# An antibody Fv against bacterial methylmalonyl-CoA epimerase

A C-terminal arginine is the most distinctive residue of this site on the target, a bacterial methylmalonyl-CoA epimerase. The starting light chain holds it through backbone hydrogen bonds and a salt bridge, while the heavy chain rests against a nearby helix. All structures and effects on binding described here are computed rather than measured.

Target sequence: MKLDHVGIAVTSIEQSRRFYESGLGLPAAPHTEEVAGEKVRVLKLECADPTHIELIESASPDSAIAKFIEKRGPGLHHLCYQTGDIVADIARLKSQGFTPLWDAPRPGADGCLVMFFHPKETFGVLTELAQKSR

Starting Fv: VH: QVQLVQSGAEVKKPGASVKVSCKASGYTYTDYYVNWMRQAPGQGLEWMGWIRAKDLETTYADKFQGRVTFTLDTSISTAYMELSRLRSDDTAVYYCARSPEFLPVPFYWGQGTLVTVSS VL: DVVMTQSPLSLPVTLGQPASISCRSSQSLLNKNGLNQLHWYLQKPGQSPQLLIYLVSYFPSGVPDRFSGSGSGTDFTLKISRVEAEDVGVYYCMQSLQYPYTFGQGTKLEIK

A model of the two together, with the target as the first chain:
Amino acid sequence: MKLDHVGIAVTSIEQSRRFYESGLGLPAAPHTEEVAGEKVRVLKLECADPTHIELIESASPDSAIAKFIEKRGPGLHHLCYQTGDIVADIARLKSQGFTPLWDAPRPGADGCLVMFFHPKETFGVLTELAQKSR
Amino acid sequence: QVQLVQSGAEVKKPGASVKVSCKASGYTYTDYYVNWMRQAPGQGLEWMGWIRAKDLETTYADKFQGRVTFTLDTSISTAYMELSRLRSDDTAVYYCARSPEFLPVPFYWGQGTLVTVSS
Amino acid sequence: DVVMTQSPLSLPVTLGQPASISCRSSQSLLNKNGLNQLHWYLQKPGQSPQLLIYLVSYFPSGVPDRFSGSGSGTDFTLKISRVEAEDVGVYYCMQSLQYPYTFGQGTKLEIK
Repeated sequence: MKLDHVGIAVTSIEQSRRFYESGLGLPAAPHTEEVAGEKVRVLKLECADPTHIELIESASPDSAIAKFIEKRGPGLHHLCYQTGDIVADIARLKSQGFTPLWDAPRPGADGCLVMFFHPKETFGVLTELAQKSR
Repeated sequence: QVQLVQSGAEVKKPGASVKVSCKASGYTYTDYYVNWMRQAPGQGLEWMGWIRAKDLETTYADKFQGRVTFTLDTSISTAYMELSRLRSDDTAVYYCARSPEFLPVPFYWGQGTLVTVSS
Repeated sequence: DVVMTQSPLSLPVTLGQPASISCRSSQSLLNKNGLNQLHWYLQKPGQSPQLLIYLVSYFPSGVPDRFSGSGSGTDFTLKISRVEAEDVGVYYCMQSLQYPYTFGQGTKLEIK
């Protein structure tokens, strides 16, 4: 597996771009993407291929990102690993005793099929598996 | 690696029944589906239904409702398909396929079982 | 039942050339979660079918990068950028949105 991205919860993508895009010089994607099922907006910033920074802001007060910021403030939210076969990887992790967050993978950002594992399962780090469409 | 081995070819008379077995090896999952398909000689694929390992619930395609029964013995990882009141147009290769719980479509296929119905 | 229609039914191809297979459904295959319930299977000569593509454009491990899938709603396409000898066989699309699951008629790909 490869590290796909570091997910960062922010109160405002536009404000945070001052540090990540202007300050660090990371090129931003041309537009934000809405992930309606998660009630968030995301902005991808290029880092080292394939790894990128994903800035995530809430699109609704009841999103998981809004709750994360309320309890912990803005900051590191999750790590995402790119998989070549999310079906096989989920099945293997379940057989090893790790329970995924959902009953089935869901559409995520960037045309990915995604699954999460709760921090209780992953030694404190919310962990995402993502398979890109091809 | 999941491997599915089906029972051997069968020759039956019209009106009889056939029971095809499908044994999985290398299997460690408790939540799965077994789909059944058939393929008449020189023809395309036809879905017959599935059985869910979790609760043994079945879904049959309407065409086979009342003639087909799926069973599953989870203790030996073996699925069975029984088709009754056989007709000559039931001559086909019958396939089982294992599916993950969240994508109940044919994923890992058995080698197929030829059932010939002739008078 | 959802009718799946493939085109072409016979596809002779020269080695190394691209190939494209169309699949059309009688109704939209998009589910409420935004995933099109369309899959592709390859049956090589003398073999059982194998899953090649699931949910339009996602691949199990071991499928070569020359394969791609696209489409949404009712219109779907499988492409091979450069056909190789091991790609010979019959390609089926299948929908899993509604019971019964239904297959297309198949597209026989062969080397000319």

Binder residues carry the prefix H: (heavy chain) or L: (light chain), and target residues carry none. Numbering is sequential along each chain.

## 1. Mutant H:p.Tyr29Arg with L:p.Ser61Glu

The prediction for H:p.Tyr29Arg with L:p.Ser61Glu is a loss of binding relative to the starting design, which is kept. Originally, H:Tyr29 lies against Ala91 and Ser95 on the helix, and the L:Ser61 backbone hydrogen-bonds to Asp85. The mutant cannot be placed reliably on the target, so its contacts offer no explanation, and neither mutation can be blamed alone.

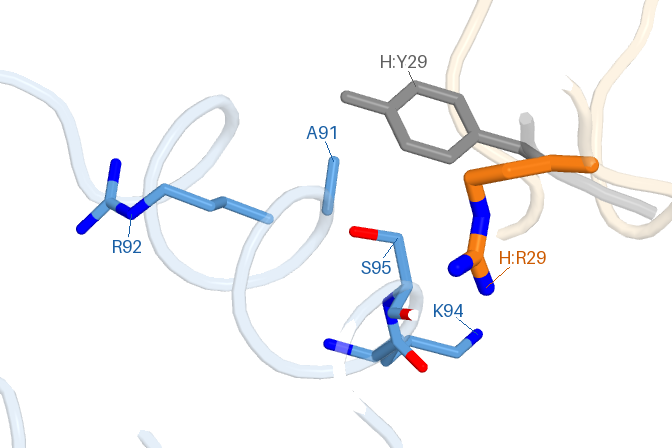
H:p.Tyr29Arg near Ala91 and Ser95, with the old side chain gray, the new one orange and target residues blue. Only one of the repeated predictions is pictured each time, with dashes for its possible hydrogen bonds; the discussion ignores those that don't recur across predictions.

## 2. Mutant H:p.Phe107Glu

H:p.Phe107Glu moves predicted binding sharply upward and gives a new running best. In CDR-H3, the phenylalanine rests on Val87, which the glutamate only grazes. Elsewhere, H:Phe102 trades Ala104 for Ala91 and Lys94, and L:Leu55 meets Leu113, while H:Pro100 leaves Val87 and H:Glu101 loses its salt bridge to Lys94. The benefit may come from the interface resettling once the ring is gone.

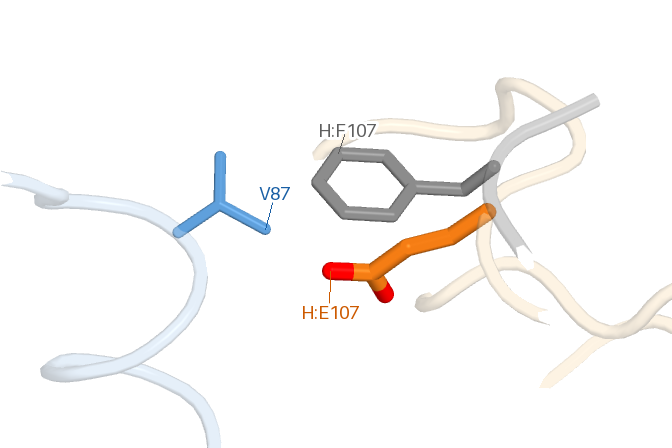
H:p.Phe107Glu beside Val87.

## 3. Mutant L:p.Phe59Arg

With L:p.Phe59Arg included, the binder is expected to fall far short of the running best. This CDR-L2 position keeps its backbone bond to Gln131 and its packing against Arg134, but now sets one positive charge beside another. The backbone bonds from L:Val63 and L:Pro64 to Arg134 disappear, suggesting a disturbed grip on the target's terminus.

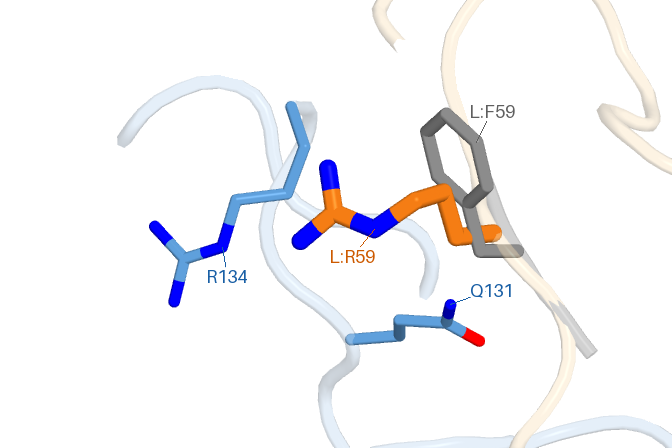
L:p.Phe59Arg with Gln131 and Arg134.

## 4. Mutant L:p.Tyr58Asp

Modelled affinity following L:p.Tyr58Asp decreases greatly from that of the running best. The CDR-L2 tyrosine hydrogen-bonds to the Gly111 backbone and lies across Cys112, Leu113, Gln131, Lys132 and Ser133. Aspartate bonds to Gln131 and Ser133 but packs only against the latter. The backbone bonds from L:Phe59 to Gln131 and L:Ser61 to Asp85 also go, as does the contact of H:Phe102 with Pro105. New polar contacts apparently cannot replace the ring's broad coverage.

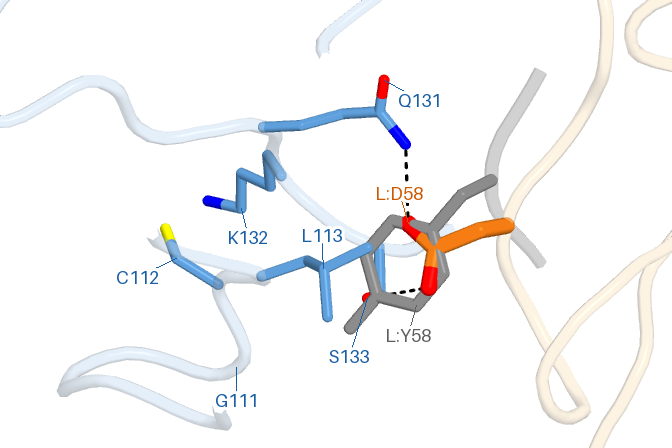
L:p.Tyr58Asp among Gly111 to Leu113 and Gln131 to Ser133.

## 5. Mutant L:p.Phe59Glu

The computed result for L:p.Phe59Glu is a loss of binding. Glutamate preserves the phenylalanine's contacts and adds a salt bridge to Arg134, yet L:Val63 and L:Pro64 again release that arginine, and H:Phe102 leaves Pro105. Since either charge is unfavorable, the ring probably helps position Arg134 for backbone bonding.

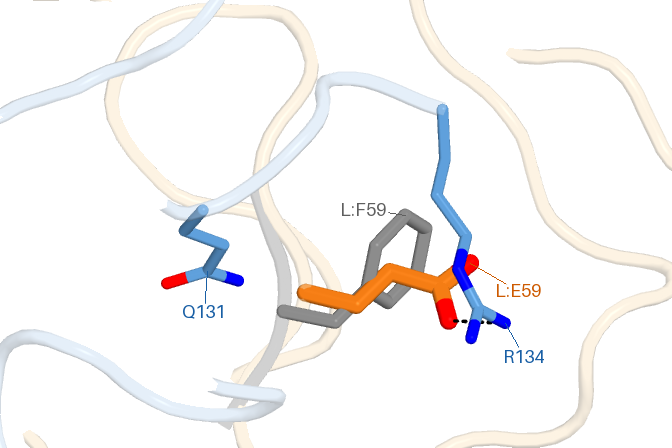
L:p.Phe59Glu with Gln131 and Arg134.

## 6. Mutant L:p.Pro60Glu

L:p.Pro60Glu sends predicted binding downward. The CDR-L2 proline only brushes Asp85, whereas glutamate brings a like charge close to it. L:Ser61 loses its backbone bond to Asp85, and H:Phe102 its contact with Pro105. Repulsion is a plausible cause, perhaps compounded by the loss of proline's rigidity.

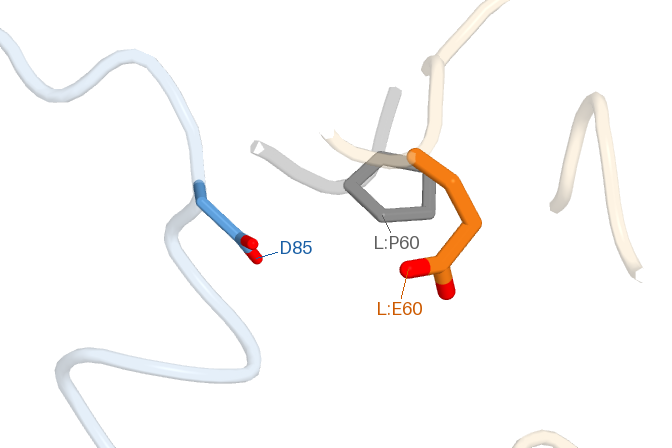
L:p.Pro60Glu beside Asp85.

## 7. Mutant L:p.Tyr58Asn

As long as it carries L:p.Tyr58Asn, the binder is predicted to underperform the running best by a wide margin. Asparagine offers only hydrogen bonding to Gln131 in place of the tyrosine's packing and its bond to Gly111. L:Phe59, L:Ser61 and H:Phe102 suffer the same losses as with aspartate. Because asparagine is neutral, the missing tyrosine explains both results better than charge does.

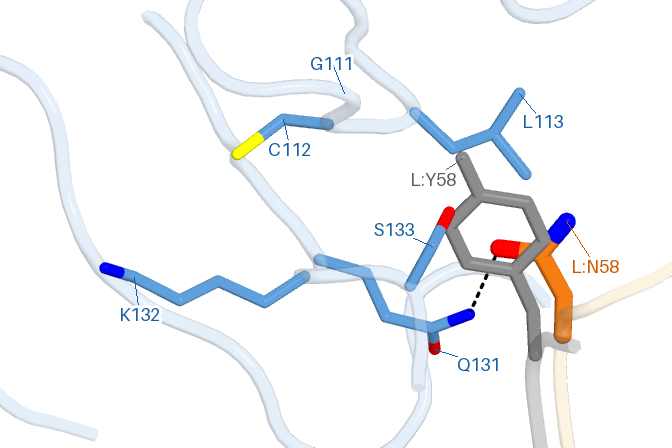
L:p.Tyr58Asn among Gly111 to Leu113 and Gln131 to Ser133.

## 8. Mutant H:p.Val34Ile with H:p.Phe102Val

Computed affinity increases following H:p.Val34Ile with H:p.Phe102Val, and both are carried forward. Position H:34, in CDR-H1, has no stable target contact before or after. In CDR-H3, H:Phe102 spans Val87, Ile90, Ala91, Lys94 and Pro105, whereas valine retains only Ile90. Meanwhile, H:Glu101 regains its salt bridge to Lys94, and L:Tyr54 adds hydrogen bonds to Asp85 and the Ile86 backbone. A smaller side chain may let other residues approach, although the effects of the two mutations cannot be separated.

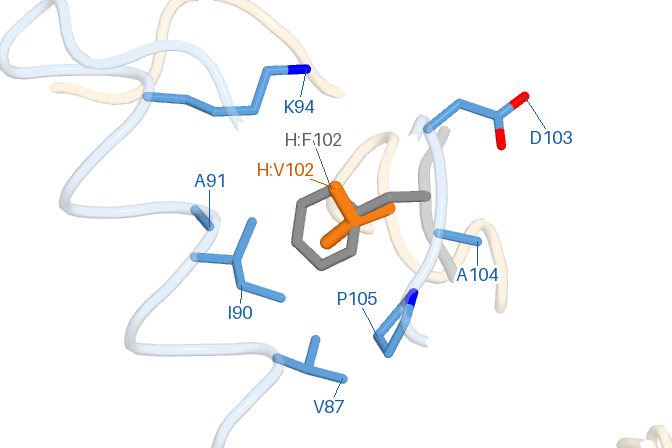
H:p.Phe102Val facing Val87, Ile90, Ala91, Lys94 and Pro105.

## 9. Mutant H:p.Val102Tyr

The prediction for H:p.Val102Tyr is a loss against the new running best. Tyrosine keeps the valine's contact with Ile90, adds Ala91 and Lys94, and hydrogen-bonds to the Ala91 backbone. H:Tyr29 gains contact with Ser95, but L:Tyr58 loses Cys112. Bulk here seems to add local contacts at the expense of fit elsewhere.

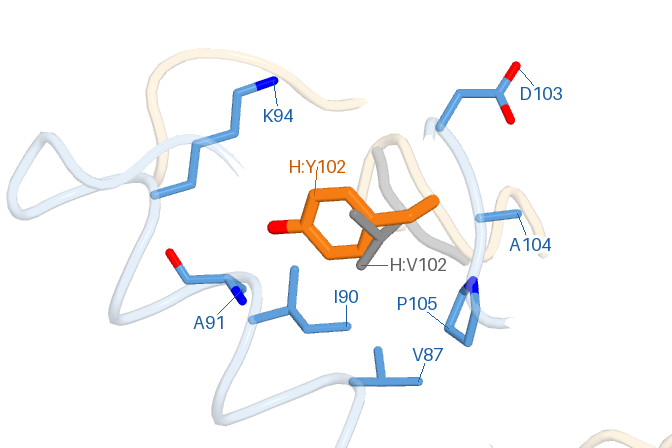
H:p.Val102Tyr facing Ile90, Ala91 and Lys94.

## 10. Mutant H:p.Glu107Arg

H:p.Glu107Arg shifts modelled binding upward, and this mutant becomes the running best. The glutamate has no lasting target contact, whereas arginine forms a salt bridge with Asp85. H:Tyr29 also settles against Ser95. A long, positive side chain probably suits this position because it can reach the carboxylate just before the helix.

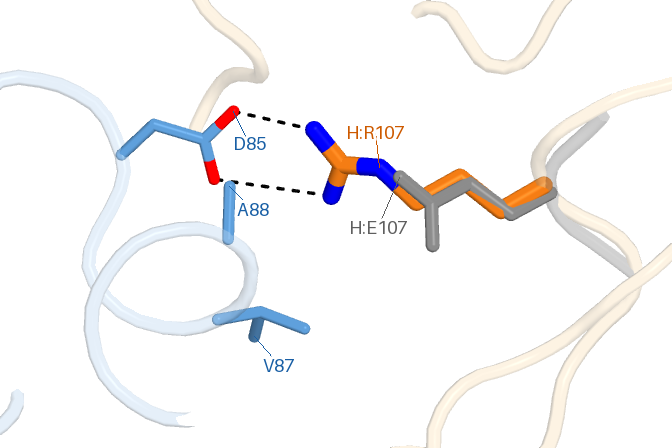
H:p.Glu107Arg near Asp85, Val87 and Ala88.

## 11. Mutant H:p.Glu101Asp with L:p.Asn33Leu

With H:p.Glu101Asp and L:p.Asn33Leu included, the binder is expected to track the running best closely, and neither is retained. H:Glu101 by now only skims Lys94 and Asp103, while aspartate forms a salt bridge with Lys94, and H:Pro100 regains Val87. Position L:33, in CDR-L1, stays at the fringe of Arg106 and Pro107. The contacts do not explain why these additions bring no net gain.

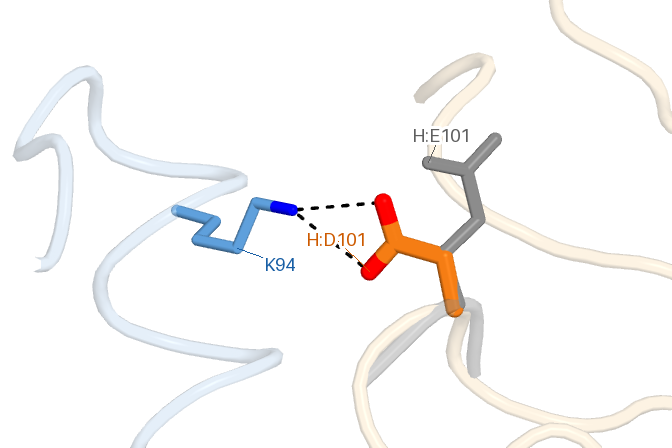
H:p.Glu101Asp beside Lys94.

## 12. Mutant L:p.Asn33Pro

Predicted affinity is maintained following L:p.Asn33Pro, so the running best stands. Asparagine lightly touches Arg106 and Pro107, and proline grazes only Pro107. This peripheral position appears to contribute little.

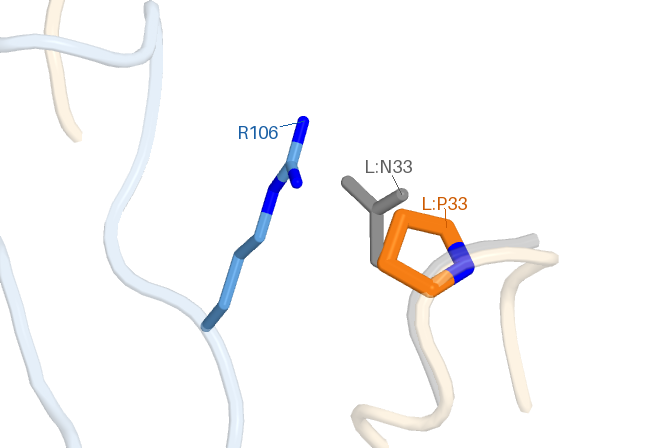
L:p.Asn33Pro near Arg106.

## 13. Mutant L:p.Tyr54Phe

The computed result for L:p.Tyr54Phe is essentially no change, and the tyrosine stays. This framework residue hydrogen-bonds to Asp85, Gln131 and the backbone of Ile86 and Val87. Phenylalanine gives up those bonds but still lies against Ile86 and Val87, and H:Pro100 gains contact with Val87. The ring seems to matter more than the hydroxyl, whose bonds may only repay the cost of leaving water.

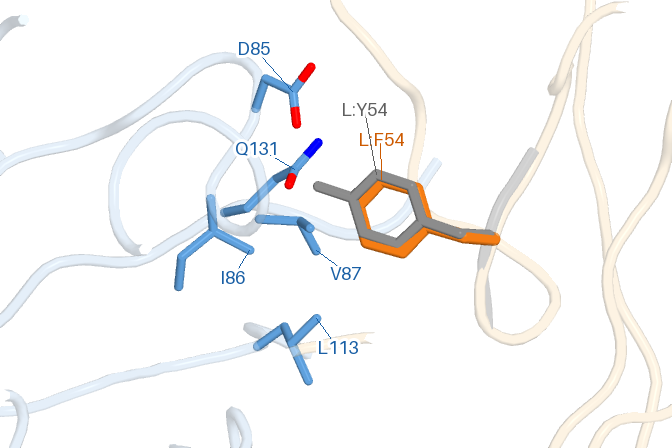
L:p.Tyr54Phe with Asp85, Ile86, Val87 and Gln131.

## 14. Mutant H:p.Val102Asn

H:p.Val102Asn leaves predicted binding about level and is not adopted. Where valine meets only Ile90, asparagine also contacts Pro105 and Val87, hydrogen-bonding to the latter's backbone. H:Pro100 reaches Val87 as well. Taken with the tyrosine mutant, this suggests that size matters more than polarity here.

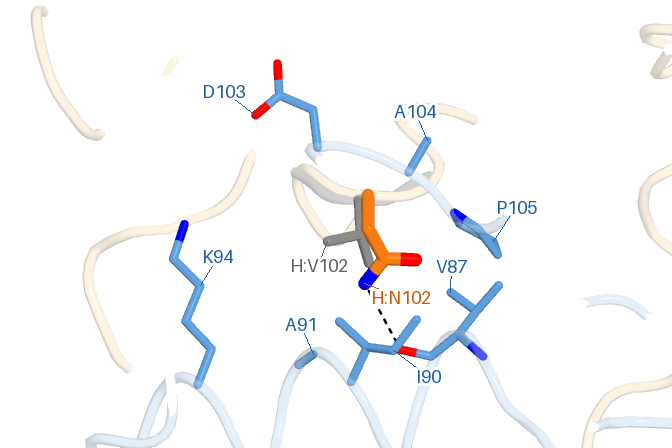
H:p.Val102Asn facing Val87, Ile90 and Pro105.

## The final design and what the target favors

The overall best is mutant 10, which carries H:p.Val34Ile, H:p.Phe102Val and H:p.Phe107Arg relative to the start. It is predicted to bind far better than the starting Fv, with moderate confidence in the modelled interface.

Final Fv: VH: QVQLVQSGAEVKKPGASVKVSCKASGYTYTDYYINWMRQAPGQGLEWMGWIRAKDLETTYADKFQGRVTFTLDTSISTAYMELSRLRSDDTAVYYCARSPEVLPVPRYWGQGTLVTVSS VL: DVVMTQSPLSLPVTLGQPASISCRSSQSLLNKNGLNQLHWYLQKPGQSPQLLIYLVSYFPSGVPDRFSGSGSGTDFTLKISRVEAEDVGVYYCMQSLQYPYTFGQGTKLEIK

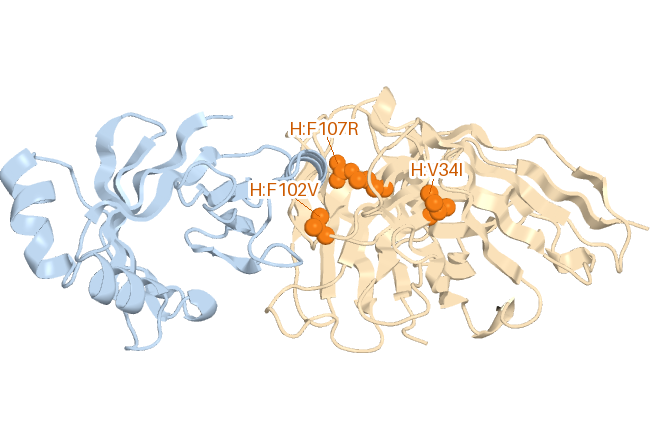
The final complex, with the target pale blue, the binder pale orange and side chains that differ from the start as orange spheres.

The predictions favor an intact CDR-L2 as the core of the interface: tyrosine at L:58 spanning the strands around Leu113 and Gln131, phenylalanine at L:59 against Arg134, and backbone bonds to that arginine from the neighboring framework. They disfavor short polar residues at L:58, either charge at L:59, and glutamate at L:60 beside Asp85. Either tyrosine or phenylalanine serves at L:54, and L:33 appears tolerant of change.

Along the helix, the predictions favor arginine at H:107, paired with Asp85, over glutamate and especially phenylalanine. At H:102, against Ile90, they prefer a compact residue such as valine or asparagine to a bulky tyrosine. An added salt bridge or hydrogen bond does not by itself improve predicted binding, and is best avoided where it loosens the light chain's hold on the target's strands and terminus.